The target is the carbon storage regulator CsrA from Pseudomonas.

Target sequence: MGLVLTRHEGEKIILSVQDGADEQQLIEALRNSGISISISQAKFGAAKVRIDAPDAIKIMREELINVPRSEPNGQ

Starting binder sequence: SLPAEIRFVRGQGRRMRRLAKTLSSEEFARAINRSVNAVLNRVRRRERAGGLSDKELVRLAREVIAELNTILEANDAVEKRLSQ

Modelled complex:
Amino acid sequence: MGLVLTRHEGEKIILSVQDGADEQQLIEALRNSGISISISQAKFGAAKVRIDAPDAIKIMREELINVPRSEPNGQ
Amino acid sequence: SLPAEIRFVRGQGRRMRRLAKTLSSEEFARAINRSVNAVLNRVRRRERAGGLSDKELVRLAREVIAELNTILEANDAVEKRLSQ
């Protein structure tokens, strides 16, 4: 159930609700084991991120988002 | 009440964004762990205590996810700040 990722500088992790997840699935995510995130500092500019989340929560890595978003509103 | 819970959750995101401006990566990682735990524990206690409808719980859960993303993005901003 848990997912461990090593994050380097500039790598993003994005949480989202799975398409098609209904309200009951989302409530179940909060009730049972829920969501767990912990970060420990790894050496050499990397962070180890552990994320436990139910199927209703999608965990996305930065590599799924190659198109730059360098200009949201602040540019 | 739902508004009170949303305010608490959003307050954690604002606090983390402020801390991201000054803390080192190690200090910020510890702050993240505390903030994430505070948000999740608050929501679990509220769910157990009742008083929110299923629709209100869904709304709160979505807000929690949005603020967890805010906290994770604040960490990325720390790393970018220190690399520039």
């Amino acid at each position: 159930m848990g997912l461990v990722l090593t994050r380097h500088e500039g790598e993003k992790i994005i949480l989202s609700v799975q398409d098609g997840a209904d309200e009951q699935q989302l409530i179940e995510a909060l009730r049972n084991s829920g969501i767990s995130i912990s970060i420990s500092q790894a050496k050499f500019g990397a962070a180890k991120v552990r994320i436990d989340a139910p199927d209703a929560i999608k965990i996305m890595r930065e590599e799924l988002i190659n198109v730059p978003r360098s200009e949201p509103n602040g540019q | 009440s739902l508004p009170a819970e949303i305010r608490f959750v959003r307050g954690q995101g604002r606090r983390m964004r402020r801390l991201a401006k000054t803390l080192s990566s190690e200090e910020f990682a510890r702050a993240i762990n505390r903030s994430v735990n505070a948000v999740l524990n608050r929501v679990r206690r509220r769910e157990r205590a009742g008083g929110l409808s299923d629709k209100e719980l869904v709304r709160l859960a979505r807000e929690v996810i949005a603020e967890l993303n805010t906290i994770l993005e604040a960490n990325d901003a720390v790393e970018k700040r220190l690399s520039q």

All structures and binding effects described here come from computational prediction rather than measurement.

Trial 1 combines E47K, L68M and L72E, and their predicted effect is to weaken binding. In the starting binder, E47 forms a salt bridge with target R31, L68 rests against target L15 and I37, and L72 lies at the edge of the same hydrophobic surface. The variant cannot be placed reliably on the target. A lysine near arginine and a carboxylate near nonpolar groups are both plausible liabilities. The starting design remains the parent sequence, the one on which the next trial builds.

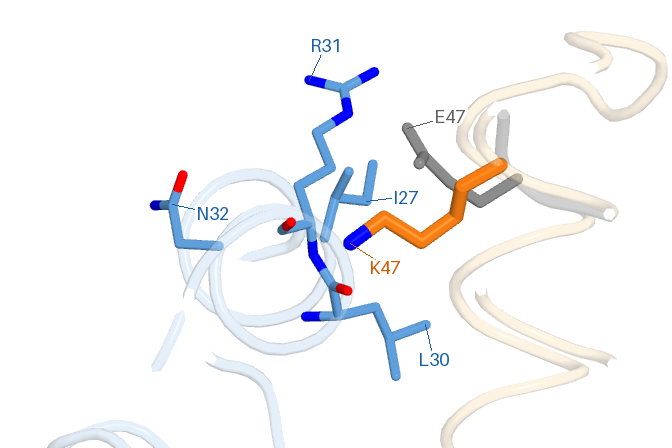
E47K, overlaid on the parent's pose, with the old side chain in gray, the new one in orange and target I27, L30, R31 and N32 in blue. Each close-up shows one of several predicted models, with close polar atoms joined by dashes; some don't hold up in repeat predictions, and the text doesn't count them.

As for E47H and R62L in trial 2, the binder is expected to hold the target more loosely. Histidine is mostly uncharged and is unlikely to preserve the salt bridge to target R31, while leucine shortens a side chain that reaches target L26. Again no dependable pose emerges, so the cause is uncertain.

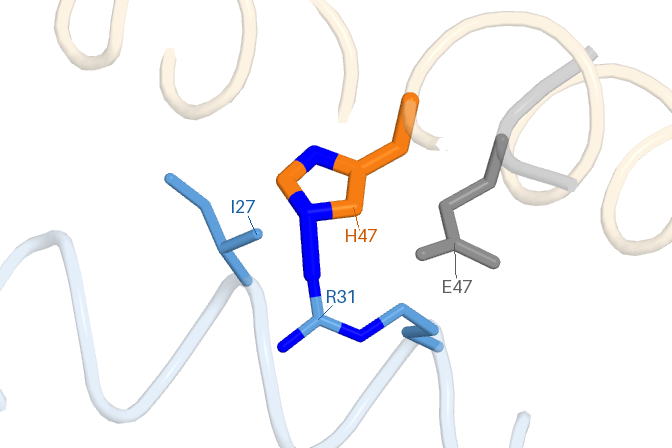
E47H beside target I27 and R31.

The main point about trial 3, E47A with E79L, is that it greatly strengthens the predicted interaction. Binder E79 sits close to the like charge of target E9. Leucine removes that charge and lies against target H8, E9, A46 and A47. Binder A47 gives up the salt bridge to target R31 but makes a backbone hydrogen bond with it, and binder D54 also loses its salt bridge to that arginine. Reduced repulsion and better packing may outweigh these losses, although the two mutations cannot be credited separately. Both enter the parent sequence.

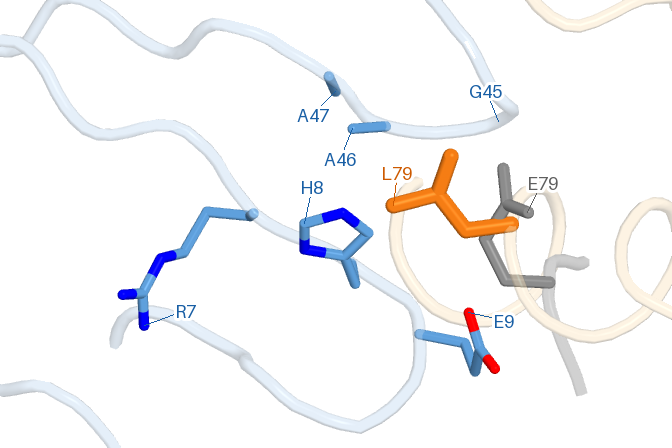
E79L among target H8, E9, A46 and A47.

The A47R and N69M variant of trial 4 is predicted to bind far worse. Methionine still touches target I14 and L15 but loses the hydrogen bond from binder N69 to the L15 backbone. Binder R47 brings a positive charge against target L30 and R31, and its neighbor R48 loses its hold on R31. Either mutation could be responsible, and neither is kept.

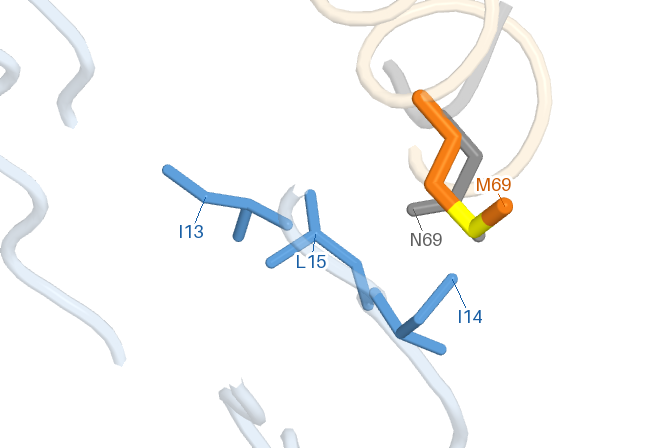
N69M beside target I13, I14 and L15.

What V36L and A61R do in trial 5 is sharply weaken modelled binding. In the parent sequence, V36 meets target I37 and A61 meets target L30. The variant has no reliable pose, but these nonpolar sites may lack room for larger side chains, particularly a charged one.

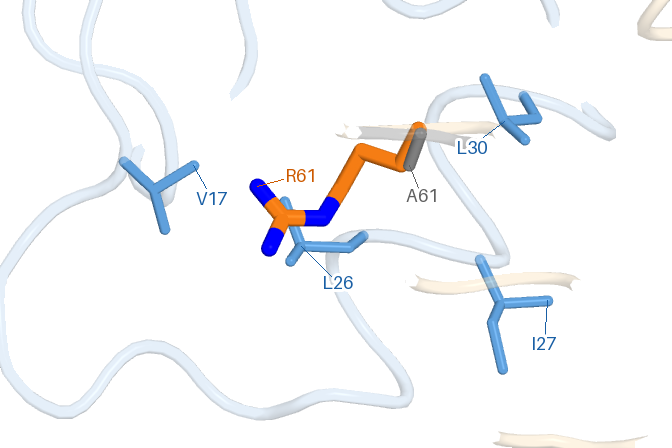
A61R, overlaid on the parent's pose, with target V17, L26, I27 and L30.

With L72K and N75T, in trial 6, the binder is predicted to attach much more loosely. Binder L72 contacts target I13 and I37, whereas lysine retains only I13, and binder V36 also parts from I37. Threonine preserves the contact of binder position 75 with target I39. The likelier cause is therefore the charge introduced into a hydrophobic patch.

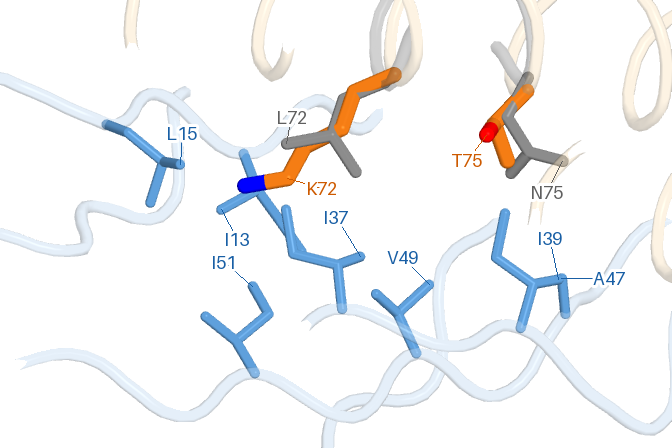
L72K and N75T with target I13, L15, I37 and I39.

The thing to note about D54N, L57Y and N69E in trial 7 is that they greatly weaken the computed interaction. Binder positions 54 and 57 still touch target I27, and E69 still hydrogen-bonds to the backbone of target L15. Apart from binder L60 leaving target L30, the contacts offer little explanation. Partly burying a glutamate may carry a cost even when its hydrogen bond survives.

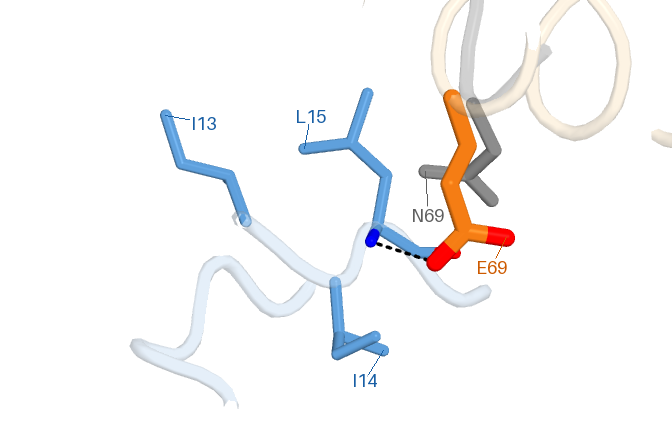
N69E beside target I13, I14 and L15.

The V64I and D76S variant of trial 8 is expected to bind about as well as the parent sequence, which is retained. Binder position 64 only grazes target L30 with either side chain. Serine loses the contact of binder D76 with target K12, but it keeps the hydrogen bond to the target backbone at G10 and adds one at E11. A small polar residue seems sufficient here.

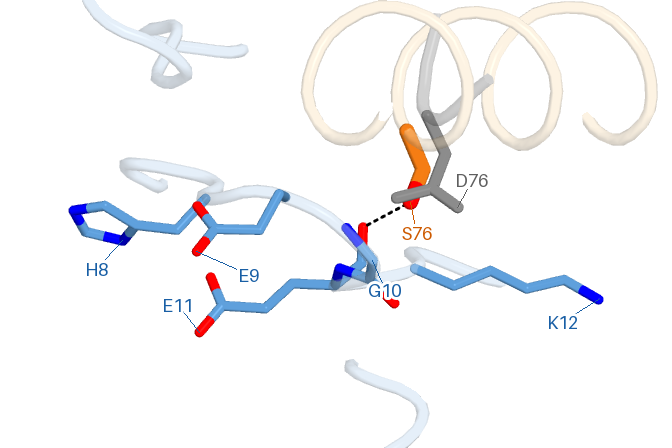
D76S near target G10, E11 and K12.

In trial 9, S25A and E73S leave predicted binding essentially as it is. Binder position 25 trades target Q41 for A42, and the shorter side chain at 73 scarcely reaches target K12. Neither original contact appears essential, and the parent sequence stands.

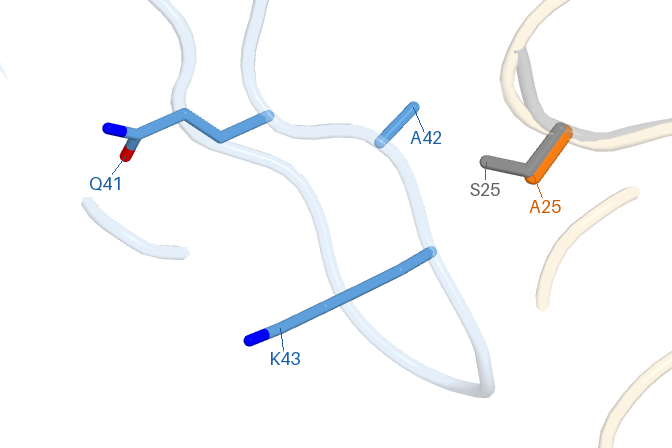
S25A beside target Q41, A42 and K43.

As for S25A, L40R and L79F in trial 10, modelled binding is much like that of the parent sequence. Binder A25 again meets target A42. Position 40 moves from target I35 to the loop residues S33 and G34, where arginine's charge may stay solvated. Binder F79 covers much the same site as leucine, gaining target G45 and losing H8.

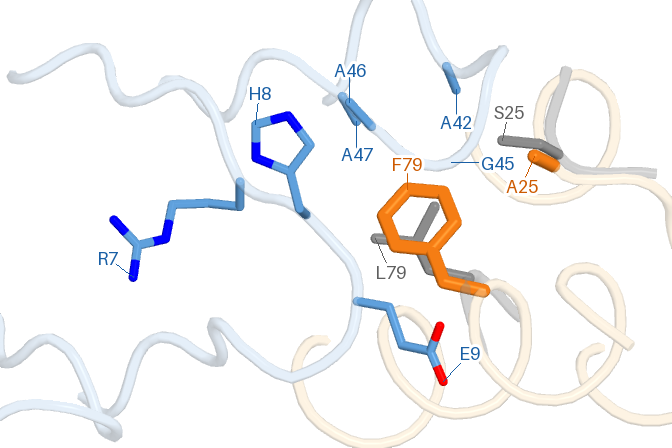
L79F and S25A with target E9, A42, G45, A46 and A47.

The point about L40R, A49E and L79F in trial 11 is that they leave the predicted interaction about the same. Binder R40 now hydrogen-bonds to target S36, F79 keeps the leucine's partners while adding target G45, and position 49 makes no lasting contact before or after. Arginine at 40 and phenylalanine at 79 thus appear tolerated, but nothing from these two trials is carried forward.

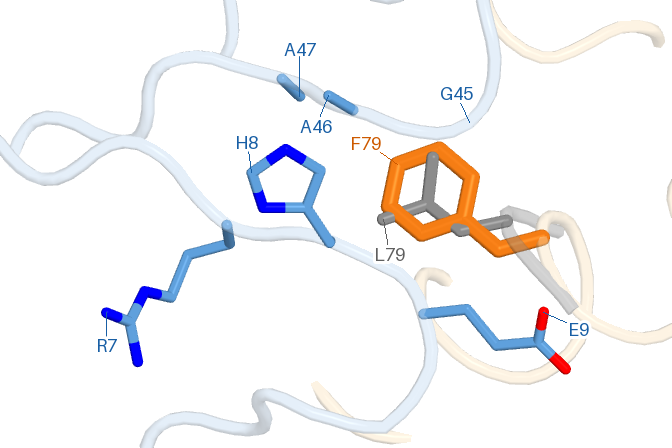
L79F among target H8, E9, G45, A46 and A47.

The N69L and D76Y variant of trial 12 is predicted to bind worse. Both mutations remove hydrogen bonds to the target backbone, at L15 and G10 respectively. Binder L69 only skims the target strand, and although Y76 lies against target R7 and K12, binder L68 and L79 lose some of their packing. Added nonpolar bulk seems a poor substitute for these polar anchors.

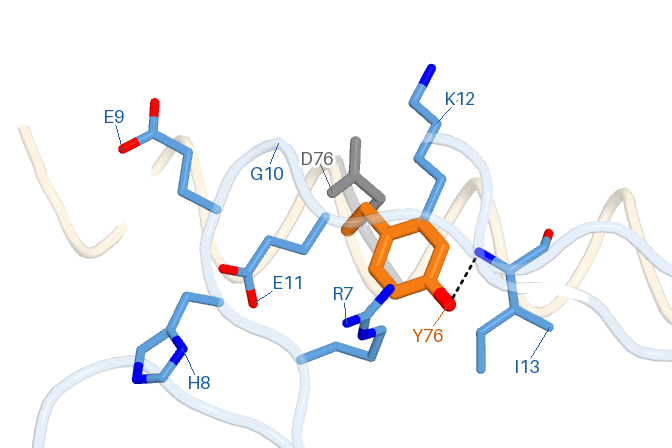
D76Y near target R7, G10 and K12.

What D54G and V58L do in trial 13 is strengthen predicted binding. Binder L58 keeps valine's contacts with target E23 and I27 and also reaches L26, while G54 nearly lets go of I27. Fuller coverage of the target helix by leucine is a reasonable explanation, though its effect is not isolated. Both mutations join the parent sequence.

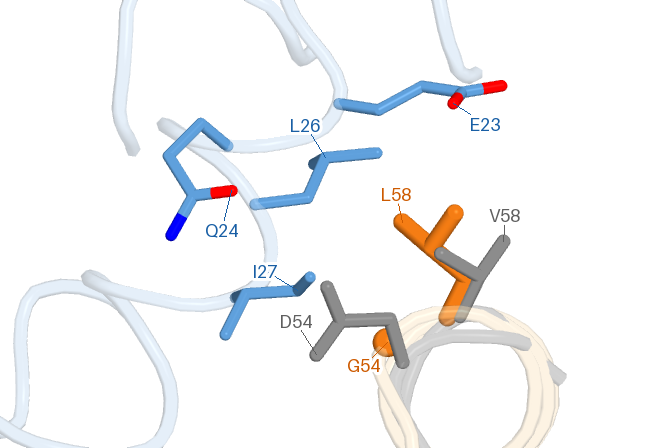
V58L and D54G with target E23, Q24, L26 and I27.

With A47W, V64L and K80F, in trial 14, the binder is expected to hold the target far more loosely. Binder W47 presses on target R31, while nearby V43 and R44 lose their packing against target L30 and R31 respectively. Binder L64 has no stable partner, and F80 touches target E9 as lysine does. The large indole may push its neighbors away from the target helix.

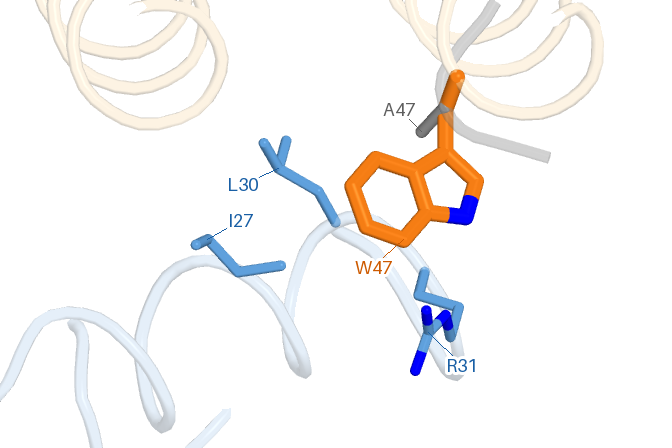
A47W beside target I27, L30 and R31.

The thing to know about L60F and L79M in trial 15 is that they greatly weaken the modelled interaction. Binder position 60 loses target L30, as does the adjacent A61. Methionine at binder position 79 retains target A46 and A47 but not H8 and E9. Both substitutions are hydrophobic, which suggests that shape matters at one or both sites.

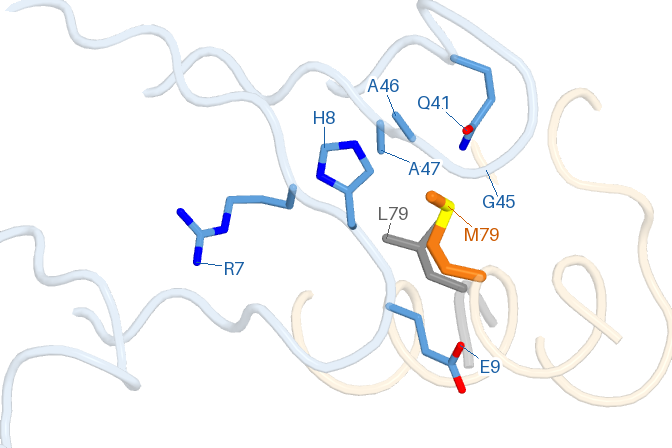
L79M with target H8, E9, A46 and A47.

The I32A, L40Q and G54D variant of trial 16 is predicted to bind better. Binder Q40 keeps leucine's contact with target S36, adds S33 and hydrogen-bonds to the backbone of target I35. The restored binder D54 rests on target I27 and hydrogen-bonds to Q24. These polar contacts may more than offset the near loss of contact between binder position 32 and target I39. All three mutations are kept.

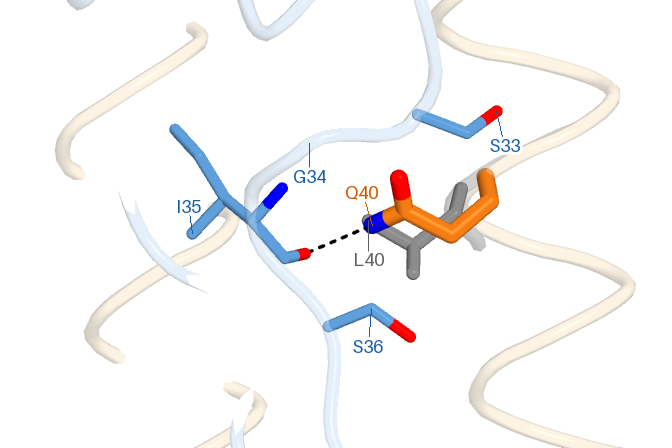
L40Q beside target S33, G34, I35 and S36.

This variant is the best design overall and is predicted to bind far better than the start. It carries I32A, L40Q, E47A, V58L and E79L, with position 54 back at its original aspartate.

Final binder sequence: SLPAEIRFVRGQGRRMRRLAKTLSSEEFARAANRSVNAVQNRVRRRARAGGLSDKELLRLAREVIAELNTILEANDAVLKRLSQ

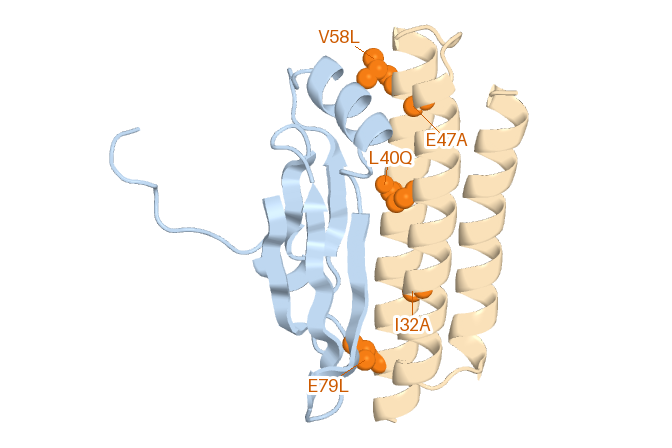
The final complex, with the target in pale blue, the binder in pale orange and side chains that differ from the start as orange spheres.

The predictions favor a binder that covers CsrA's hydrophobic surfaces with well-fitted aliphatic side chains. Binder V43, L57, L58, L60 and A61 cover the target helix around L26, I27 and L30, while binder V36, I65, L68 and L72 meet the target strands around I13, L15 and I37. At binder position 79, beside target E9, the better designs carry leucine in place of an acid, and phenylalanine appears tolerated.

Around this packing, the predictions favor polar side chains that hydrogen-bond to the target backbone: binder N33 to I39, Q40 to I35, N69 to L15, and aspartate or serine at 76 to G10. They also favor a small residue at binder position 47, facing target R31. Because the mutations come in groups, the cautions for individual binder positions are inferences: avoid charge at 61 and 72, bulk at 47, an aromatic ring at 60 or 76, and replacement of N69.